# Fitting an antibody Fv to a peptide ABC transporter substrate-binding protein

How do you grip a surface that mixes positively charged arginines and polar glutamines with leucine, proline and tryptophan? That is the problem posed by this site on a peptide ABC transporter substrate-binding protein from Cyanobacteriota, whose sequence here may cover just one domain. Every structure and outcome below is computed, with no binding measurements behind it.

Target: MAKDCLIEPLNDTQPDSDPTDDRENREPVRIMVVGSRQGITTVVNWLVRLGFAQMADWSDLQRAPNTGQWMRVLTKWLHKN

Starting Fv: VH: DVQLQESGPSLVKPSQTLSLTCSVTGDSVTSGLWSWIRKFPGNRLEYMGYVDSDGLTAYNPSLKSRISITRDTSKNQYYLDLNSVTTEDTATYYCANMDKFYWGQGTLVTVSA VL: DIVLTQSPATLSVTPGNSVSLSCRASQSVYKNLHWYQQKSHESPRLLIKYATTLASGIPSRFSGSGSGTDFTLSINSVETEDFGMYFCQQDFTENFTFGGGTKLEIK

Modelled complex:
């Protein structure tokens, strides 16, 4: 049956109408680009140019777990089916 | 056996460029994060920046307008240039590899008229 | 910038006693935190890498603990050669930073 909705930024589950934004009906998906600093920059720029994300949506460069590599992380909030 | 050796002037006049060389033996400057660090009077350490294995740099934002780190892979050396120095740049300068944790012996640079 | 705050600034100890030195990061650095010792007129000497891993050649009386924002360097049964400066350093982000240091001195 219908899932509970979370309102953005506490907006707005409308009781008797279609929800337009439902935080409880979303899940985070994290995309990690791991590699050299140059390689990460190339891929992130490519994804921004394709309109997949904005540059500001990406984390700053940070160390990847258990490697000498770098990473940037993007979180996409996807609607559950 | 890896050794890092700083060389350059021990005295620099204000407004000039401080230029130092790090000579590396026993490892390649194309491998790792080849860094410059300085210690001020009073035992405060400041990370200045590095050049990485791809030849890309990252700099301390407080120095970004004045600093340049470069390398010469054929000589297995990397370099610090710090422009427009003042007496506040007086410090002991170290070269170091910060992912393998090798350190040079340090060289004192005094900035004085 | 990630600020590393070390405390205390000075720690006086009688040899044979044990001490703990604190390093706090302004944001999580996970385990990307390293500890160094620096004696007068010497280069920094790595003690602990990645928060908890003892560096090669370092006596087992040194140990590190913590992750995220709170880190501790412990020295069991301090010896006279242990007096000097201790620094923490993070390499989680591109702008590596050092703590302000803790001076370990004889009581």
């Amino acid at each position: 049956m219908a899932k509970d909705c979370l309102i953005e930024p506490l907006n707005d589950t409308q009781p008797d109408s279609d929800p337009t934004d439902d935080r409880e009906n979303r899940e985070p998906v994290r995309i990690m680009v791991v590699g050299s600093r140059q390689g990460i920059t190339t891929v992130v720029n490519w994804l921004v140019r394709l309109g997949f994300a904005q540059m500001a949506d990406w984390s700053d460069l940070q160390r990847a777990p258990n490697t000498g590599q770098w990473m940037r992380v993007l979180t996409k909030w996807l609607h559950k089916n | 056996d890896v050794q890092l050796q700083e060389s350059g002037p021990s005295l620099v006049k204000p407004s000039q460029t401080l230029s130092l060389t790090c000579s590396v033996t026993g490892d390649s400057v194309t491998s790792g994060l080849w860094s410059w660090i300085r210690k001020f009077p009073g035992n405060r350490l400041e990370y200045m920046g590095y050049v990485d294995s791809d030849g890309l740099t990252a700099y301390n934002p407080s120095l970004k307008s004045r600093i340049s780190i470069t390398r010469d892979t054929s000589k297995n050396q990397y370099y610090l240039d710090l422009n427009s120095v003042t007496t506040e740049d007086t410090a002991t300068y170290y070269c170091a590899n910060m992912d393998k944790f090798y350190w040079g012996q340090g060289t004192l640079v005094t900035v004085s008229a | 910038d990630i600020v590393l705050t070390q405390s205390p600034a000075t720690l006086s100890v009688t040899p044979g006693n044990s001490v703990s030195l604190s390093c706090r990061a302004s944001q999580s650095v996970y385990k990307n935190l390293h500890w160094y010792q620096q004696k007068s007129h010497e280069s920094p000497r790595l003690l602990i890498k990645y928060a908890t891993t003892l560096a090669s050649g370092i006596p087992s009386r040194f140990s590190g603990s913590g992750s995220g924002t709170d880190f501790t360097l412990s020295i069991n049964s301090v010896e006279t050669e242990d007096f000097g400066m201790y620094f923490c350093q993070q390499d989680f982000t591109e702008n590596f930073t050092f703590g302000g240091g803790t001076k370990l001195e004889i009581k």

Numbering runs sequentially along each chain. Binder residues carry VH or VL, and unprefixed residues belong to the target. Each step mutates the parent sequence, meaning the best design so far.

## CDR-L3 and CDR-H2

Step 1 is VL T93P, at a CDR-L3 threonine that grazes L61 and W70. After this mutation, predicted affinity is lower. No reliable pose emerges, though proline could plausibly distort the loop.

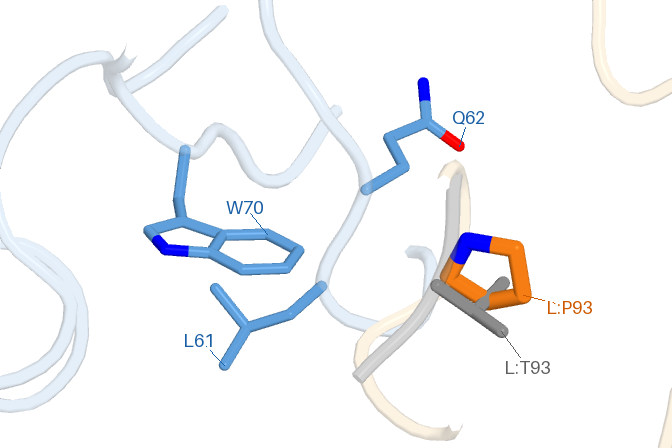
VL T93P overlaid on the parent pose near L61, Q62 and W70, with the old side chain gray, the new one orange and the target blue. The close-ups each come from a single predicted structure, whose polar contacts are dashed; the discussion ignores those that don't recur across predictions.

Step 2 tries VL T93I at the same lightly touching threonine. The computed call: binding is down. The pose is again uncertain. Both replacements remove a hydroxyl, which may matter to the loop.

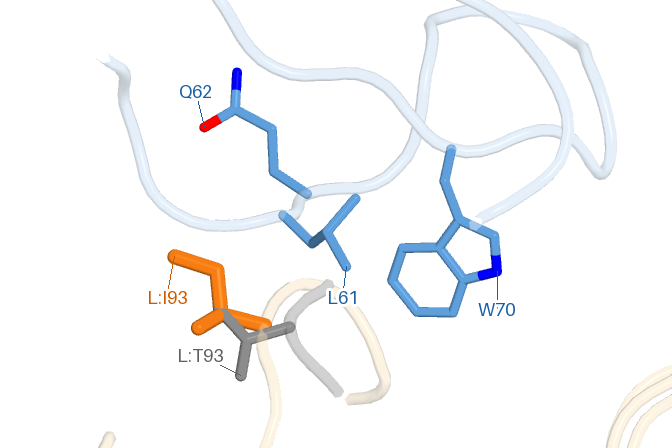
VL T93I overlaid on the parent pose near L61, Q62 and W70.

Step 3, VH D52E, lengthens the CDR-H2 aspartate that salt-bridges R37. Were the binder to take it on, the model expects essentially no change in binding. The charge is conserved, but without a trustworthy pose the bridge cannot be confirmed.

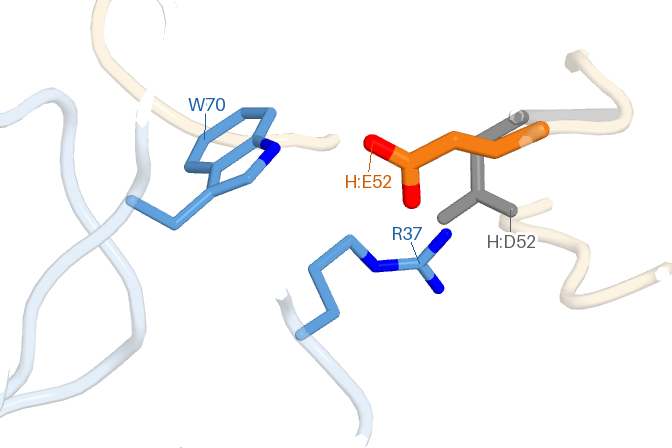
VH D52E overlaid on the parent pose near R37 and W70.

Step 4 is VL F92N. This phenylalanine rests on Q62 and shares a backbone hydrogen bond with R63. With asparagine, modelled affinity is lower. The pose is unresolved, but losing the ring's packing surface is a likely cost.

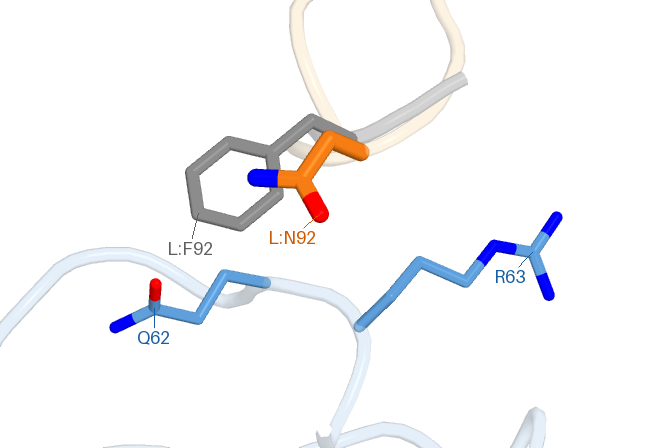
VL F92N with Q62 and R63.

Step 5, VH L56Y, replaces a leucine that lies against R37 and Q38 and makes a backbone hydrogen bond to R37. The prediction: binding is flat. Extra bulk seems tolerated, although its placement is uncertain.

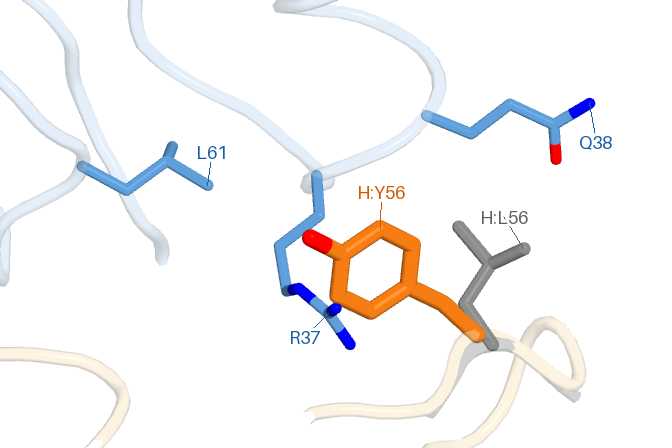
VH L56Y overlaid on the parent pose near R37, Q38 and L61.

Step 6, VL D91G, removes an aspartate that holds R63 by a salt bridge and a backbone hydrogen bond. The expected result is a loss of binding. There is no dependable pose, but glycine cannot pair with arginine's charge and may loosen the loop.

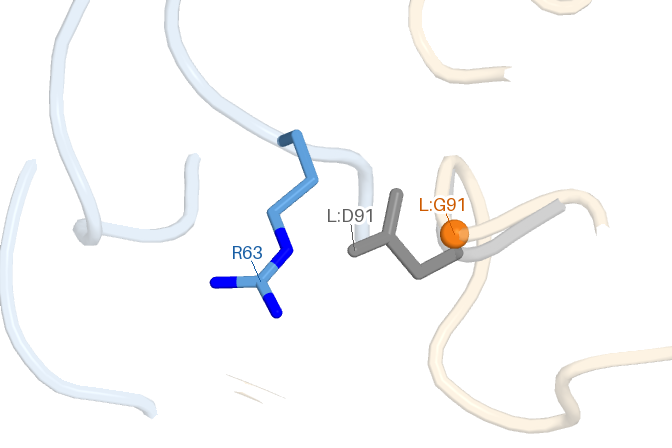
VL D91G overlaid on the parent pose near R63.

Step 7 combines VL F92E + VL E94L. The phenylalanine contacts Q62 and R63, while the glutamate bridges R37 and leans on L61 and W70. Predicted affinity is lower after the pair. The pose is uncertain and neither mutation is isolated, though losing the ring echoes step 4. The starting design remains the parent sequence.

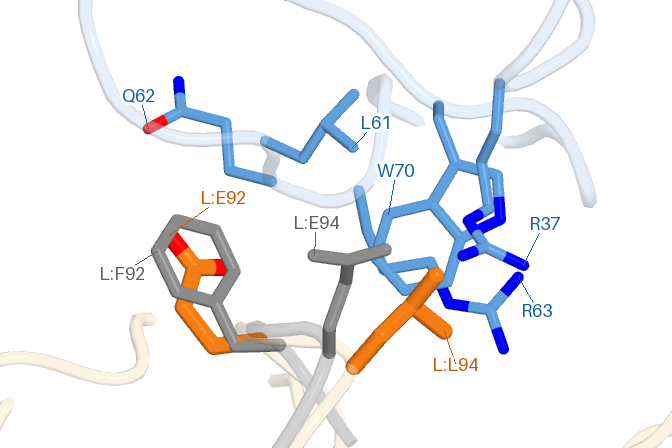
VL F92E + VL E94L overlaid on the parent pose near R37, L61, Q62, R63 and W70.

## CDR-L1 and the R37 side

Step 8 is VL N32F, at a CDR-L1 asparagine that packs against R63. The computed call: binding is up, and this becomes the parent sequence. The ring covers R63, P65 and G68, probably burying surface that a small amide cannot. VL Y30 now meets P65 and VL E94 gains a backbone hydrogen bond with L61, while VH L56 loses its bond to R37.

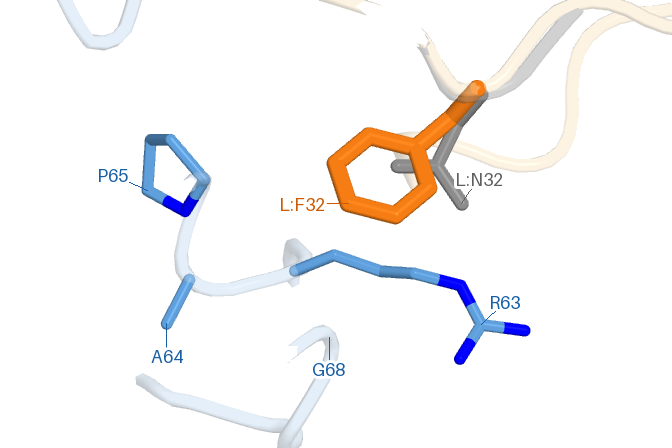
VL N32F near R63, A64, P65 and G68, with the old binder overlaid on the new pose.

Step 9, VH A58S, adds a hydroxyl to a CDR-H2 alanine that only brushes R37. Making this swap would leave predicted binding about unchanged. The serine finds no lasting partner, and an extra hydrogen bond from VL E94 to the L61 backbone brings no evident benefit.

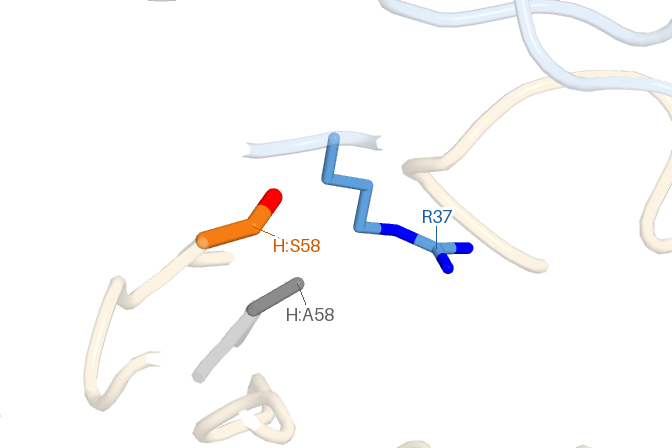
VH A58S with R37.

Step 10, VL Y30T, shrinks the tyrosine resting on P65. Afterwards, modelled affinity is lower. Threonine makes no stable contact, suggesting that ring-on-proline packing matters. The interface also shifts: VH L56 leaves Q38 and VL F92 leaves Q62, while VH D54 reaches Q38 and VL E94 engages D60 and the L61 backbone.

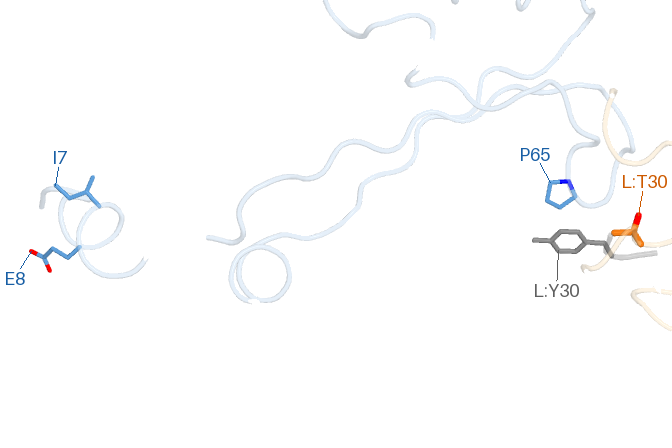
VL Y30T with I7, E8 and P65.

Step 11 is VH Y50F, in CDR-H2, where the tyrosine by now only skims R37. The prediction: binding is up, so the mutation is kept. Phenylalanine packs against R37, and VL F32 extends to A64. Dropping the hydroxyl may let the ring settle closer to the arginine.

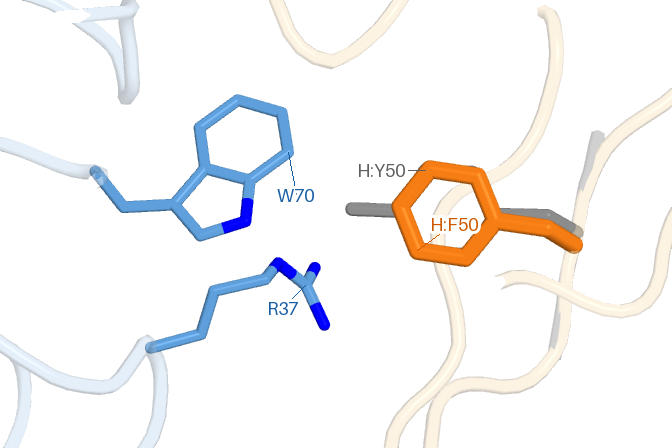
VH Y50F with R37 and W70.

## Around Q62 and W70

Step 12, VL F92Y, adds a hydroxyl to the ring that now packs on Q62 and R63 and keeps its backbone bond with R63. Were the binder to adopt it, no real change in binding is expected. Tyrosine retains those contacts and hydrogen-bonds to Q62, perhaps merely replacing a bond to water.

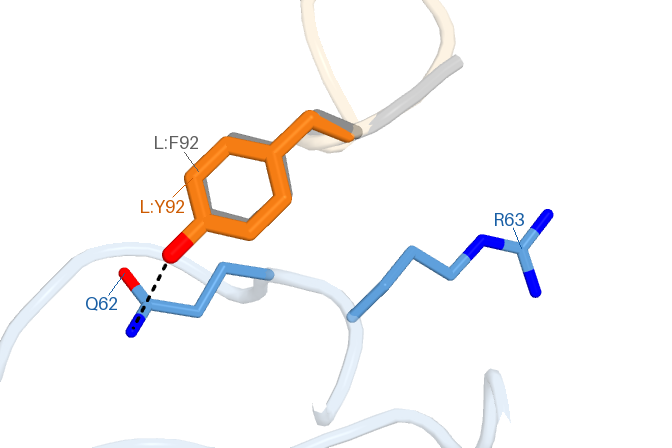
VL F92Y with Q62 and R63.

Step 13 is VL E94M. The glutamate bridges R37, packs on L61 and W70, and shares a backbone bond with L61. After the swap, predicted affinity is about the same. Methionine packs against all three, while VH F50 slips off R37. Nonpolar contact apparently offsets the lost salt bridge.

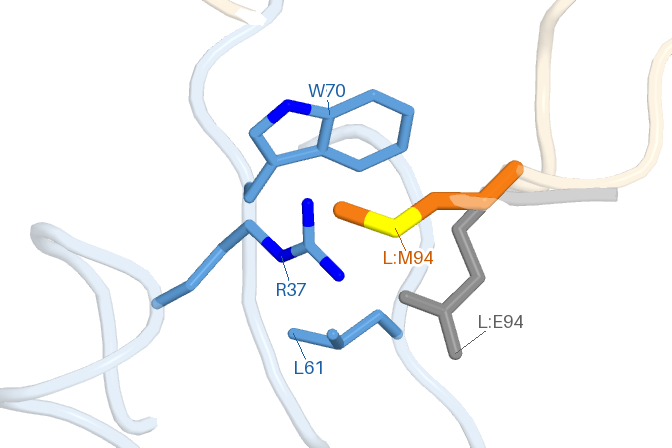
VL E94M with R37, L61 and W70.

Step 14 combines VH L33W + VH F50W. The CDR-H1 leucine scarcely reaches R63 and W70, and the phenylalanine lies on R37. The computed call: binding is up, and both enter the parent sequence. VH W33 packs on R63 and W70, and VH W50 on R37 and W70. Broad indole rings probably cover these residues better, though the credit cannot be divided.

Around them, VH D52 adds packing on R37, VH L56 regains its bond to R37, and VL Y50 hydrogen-bonds to R63. The backbone bonds from VL D91 to R63 and from VL E94 to L61 disappear.

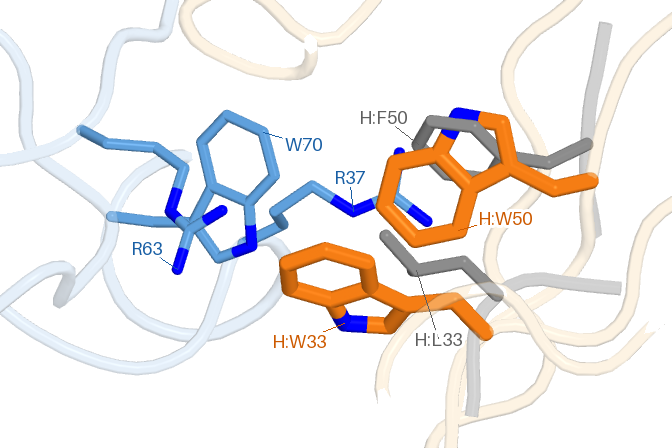
VH L33W + VH F50W with R37, R63 and W70.

## CDR-H2 beside R37

Step 15, VH L56V, shortens the leucine that packs on R37 and Q38. Taking it on would leave modelled binding roughly level. Valine gives up packing on R37 but keeps Q38 and the backbone bond to R37. Together with step 5, this suggests that side-chain size matters little here.

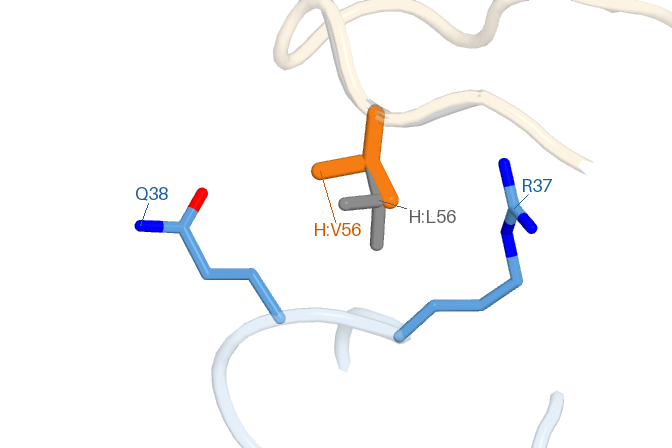
VH L56V near R37 and Q38, with the old binder overlaid on the new pose.

Step 16, VH A58G, removes the methyl that brushes R37. After this mutation, predicted affinity is much lower. Glycine has no lasting contact, VH W33 moves from R63 to R37, VH W50 loses W70, and VH D52 loses its packing on R37. VL D91 recovers its backbone bond to R63, but VL E94 nears the like-charged D60. Since serine was tolerated without touching the target, added backbone flexibility is a likelier cause than the lost contact.

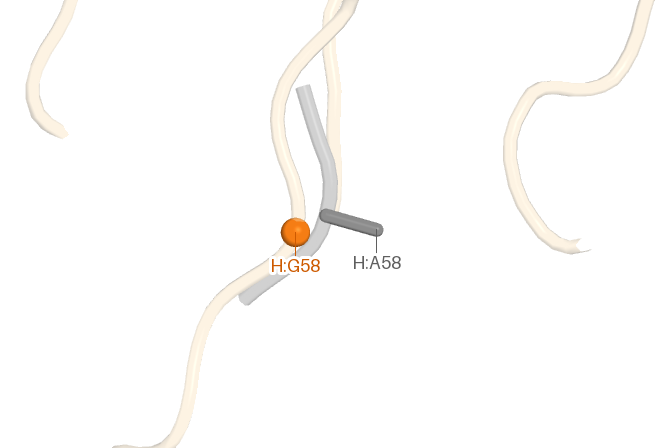
VH A58G with the old binder overlaid on the new pose and no target residue close enough to draw.

Step 17 combines VH A58V + VL E94R, changing that alanine and the glutamate that bridges R37 and packs on L61 and W70. The prediction: binding is down. Valine still only grazes R37. The new arginine keeps the packing and bridges D60, but puts positive charge beside R37. VH W50 and VH D52 lose their packing on R37, and VH L56 loses its bond to it. Repulsion is plausible, though valine may contribute.

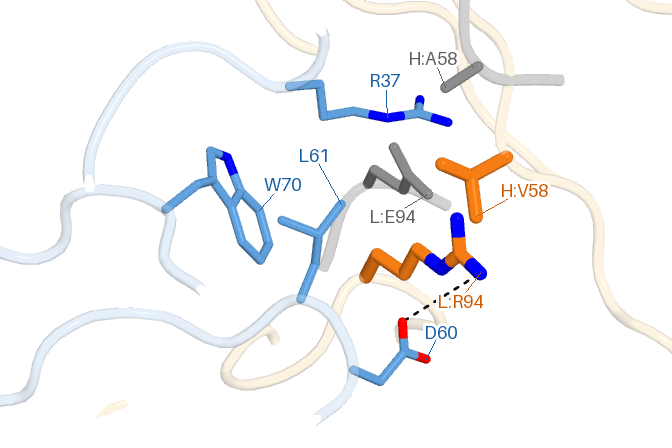
VH A58V + VL E94R with R37, D60, L61 and W70.

## What this target wants

The best design carries VL N32F + VH L33W + VH Y50W. It is predicted to bind far better than the start, with a confidently modelled interface.

Final Fv: VH: DVQLQESGPSLVKPSQTLSLTCSVTGDSVTSGWWSWIRKFPGNRLEYMGWVDSDGLTAYNPSLKSRISITRDTSKNQYYLDLNSVTTEDTATYYCANMDKFYWGQGTLVTVSA VL: DIVLTQSPATLSVTPGNSVSLSCRASQSVYKFLHWYQQKSHESPRLLIKYATTLASGIPSRFSGSGSGTDFTLSINSVETEDFGMYFCQQDFTENFTFGGGTKLEIK

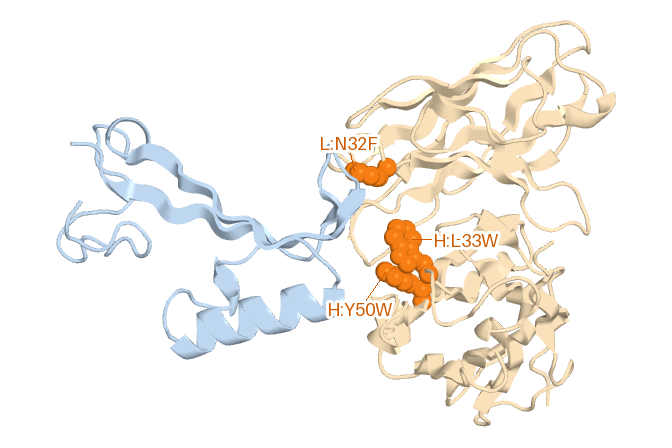
The final complex, with the target pale blue, the binder pale orange and side chains that differ from the start as orange spheres.

The predictions favor giving each arginine both an acid and aromatic cover. R37 gets VH D52 and VH W50, plus backbone hydrogen bonds from VH L56 and VH T57. R63 gets VL D91, the rings of VL F32 and VH W33, and a hydrogen bond from VL Y50. Both tryptophans join VL F96 against W70. Rings are also favored at VL 30, over P65, and at VL 92, over Q62 and R63.

There is latitude at VH 56, and VL 94 accepts glutamate or methionine. The predictions argue against glycine at VL 91 and especially VH 58, proline or isoleucine at VL 93, and small polar replacements for the contacting rings. Positive charge beside R37 also looks risky, although it was tested only alongside another mutation.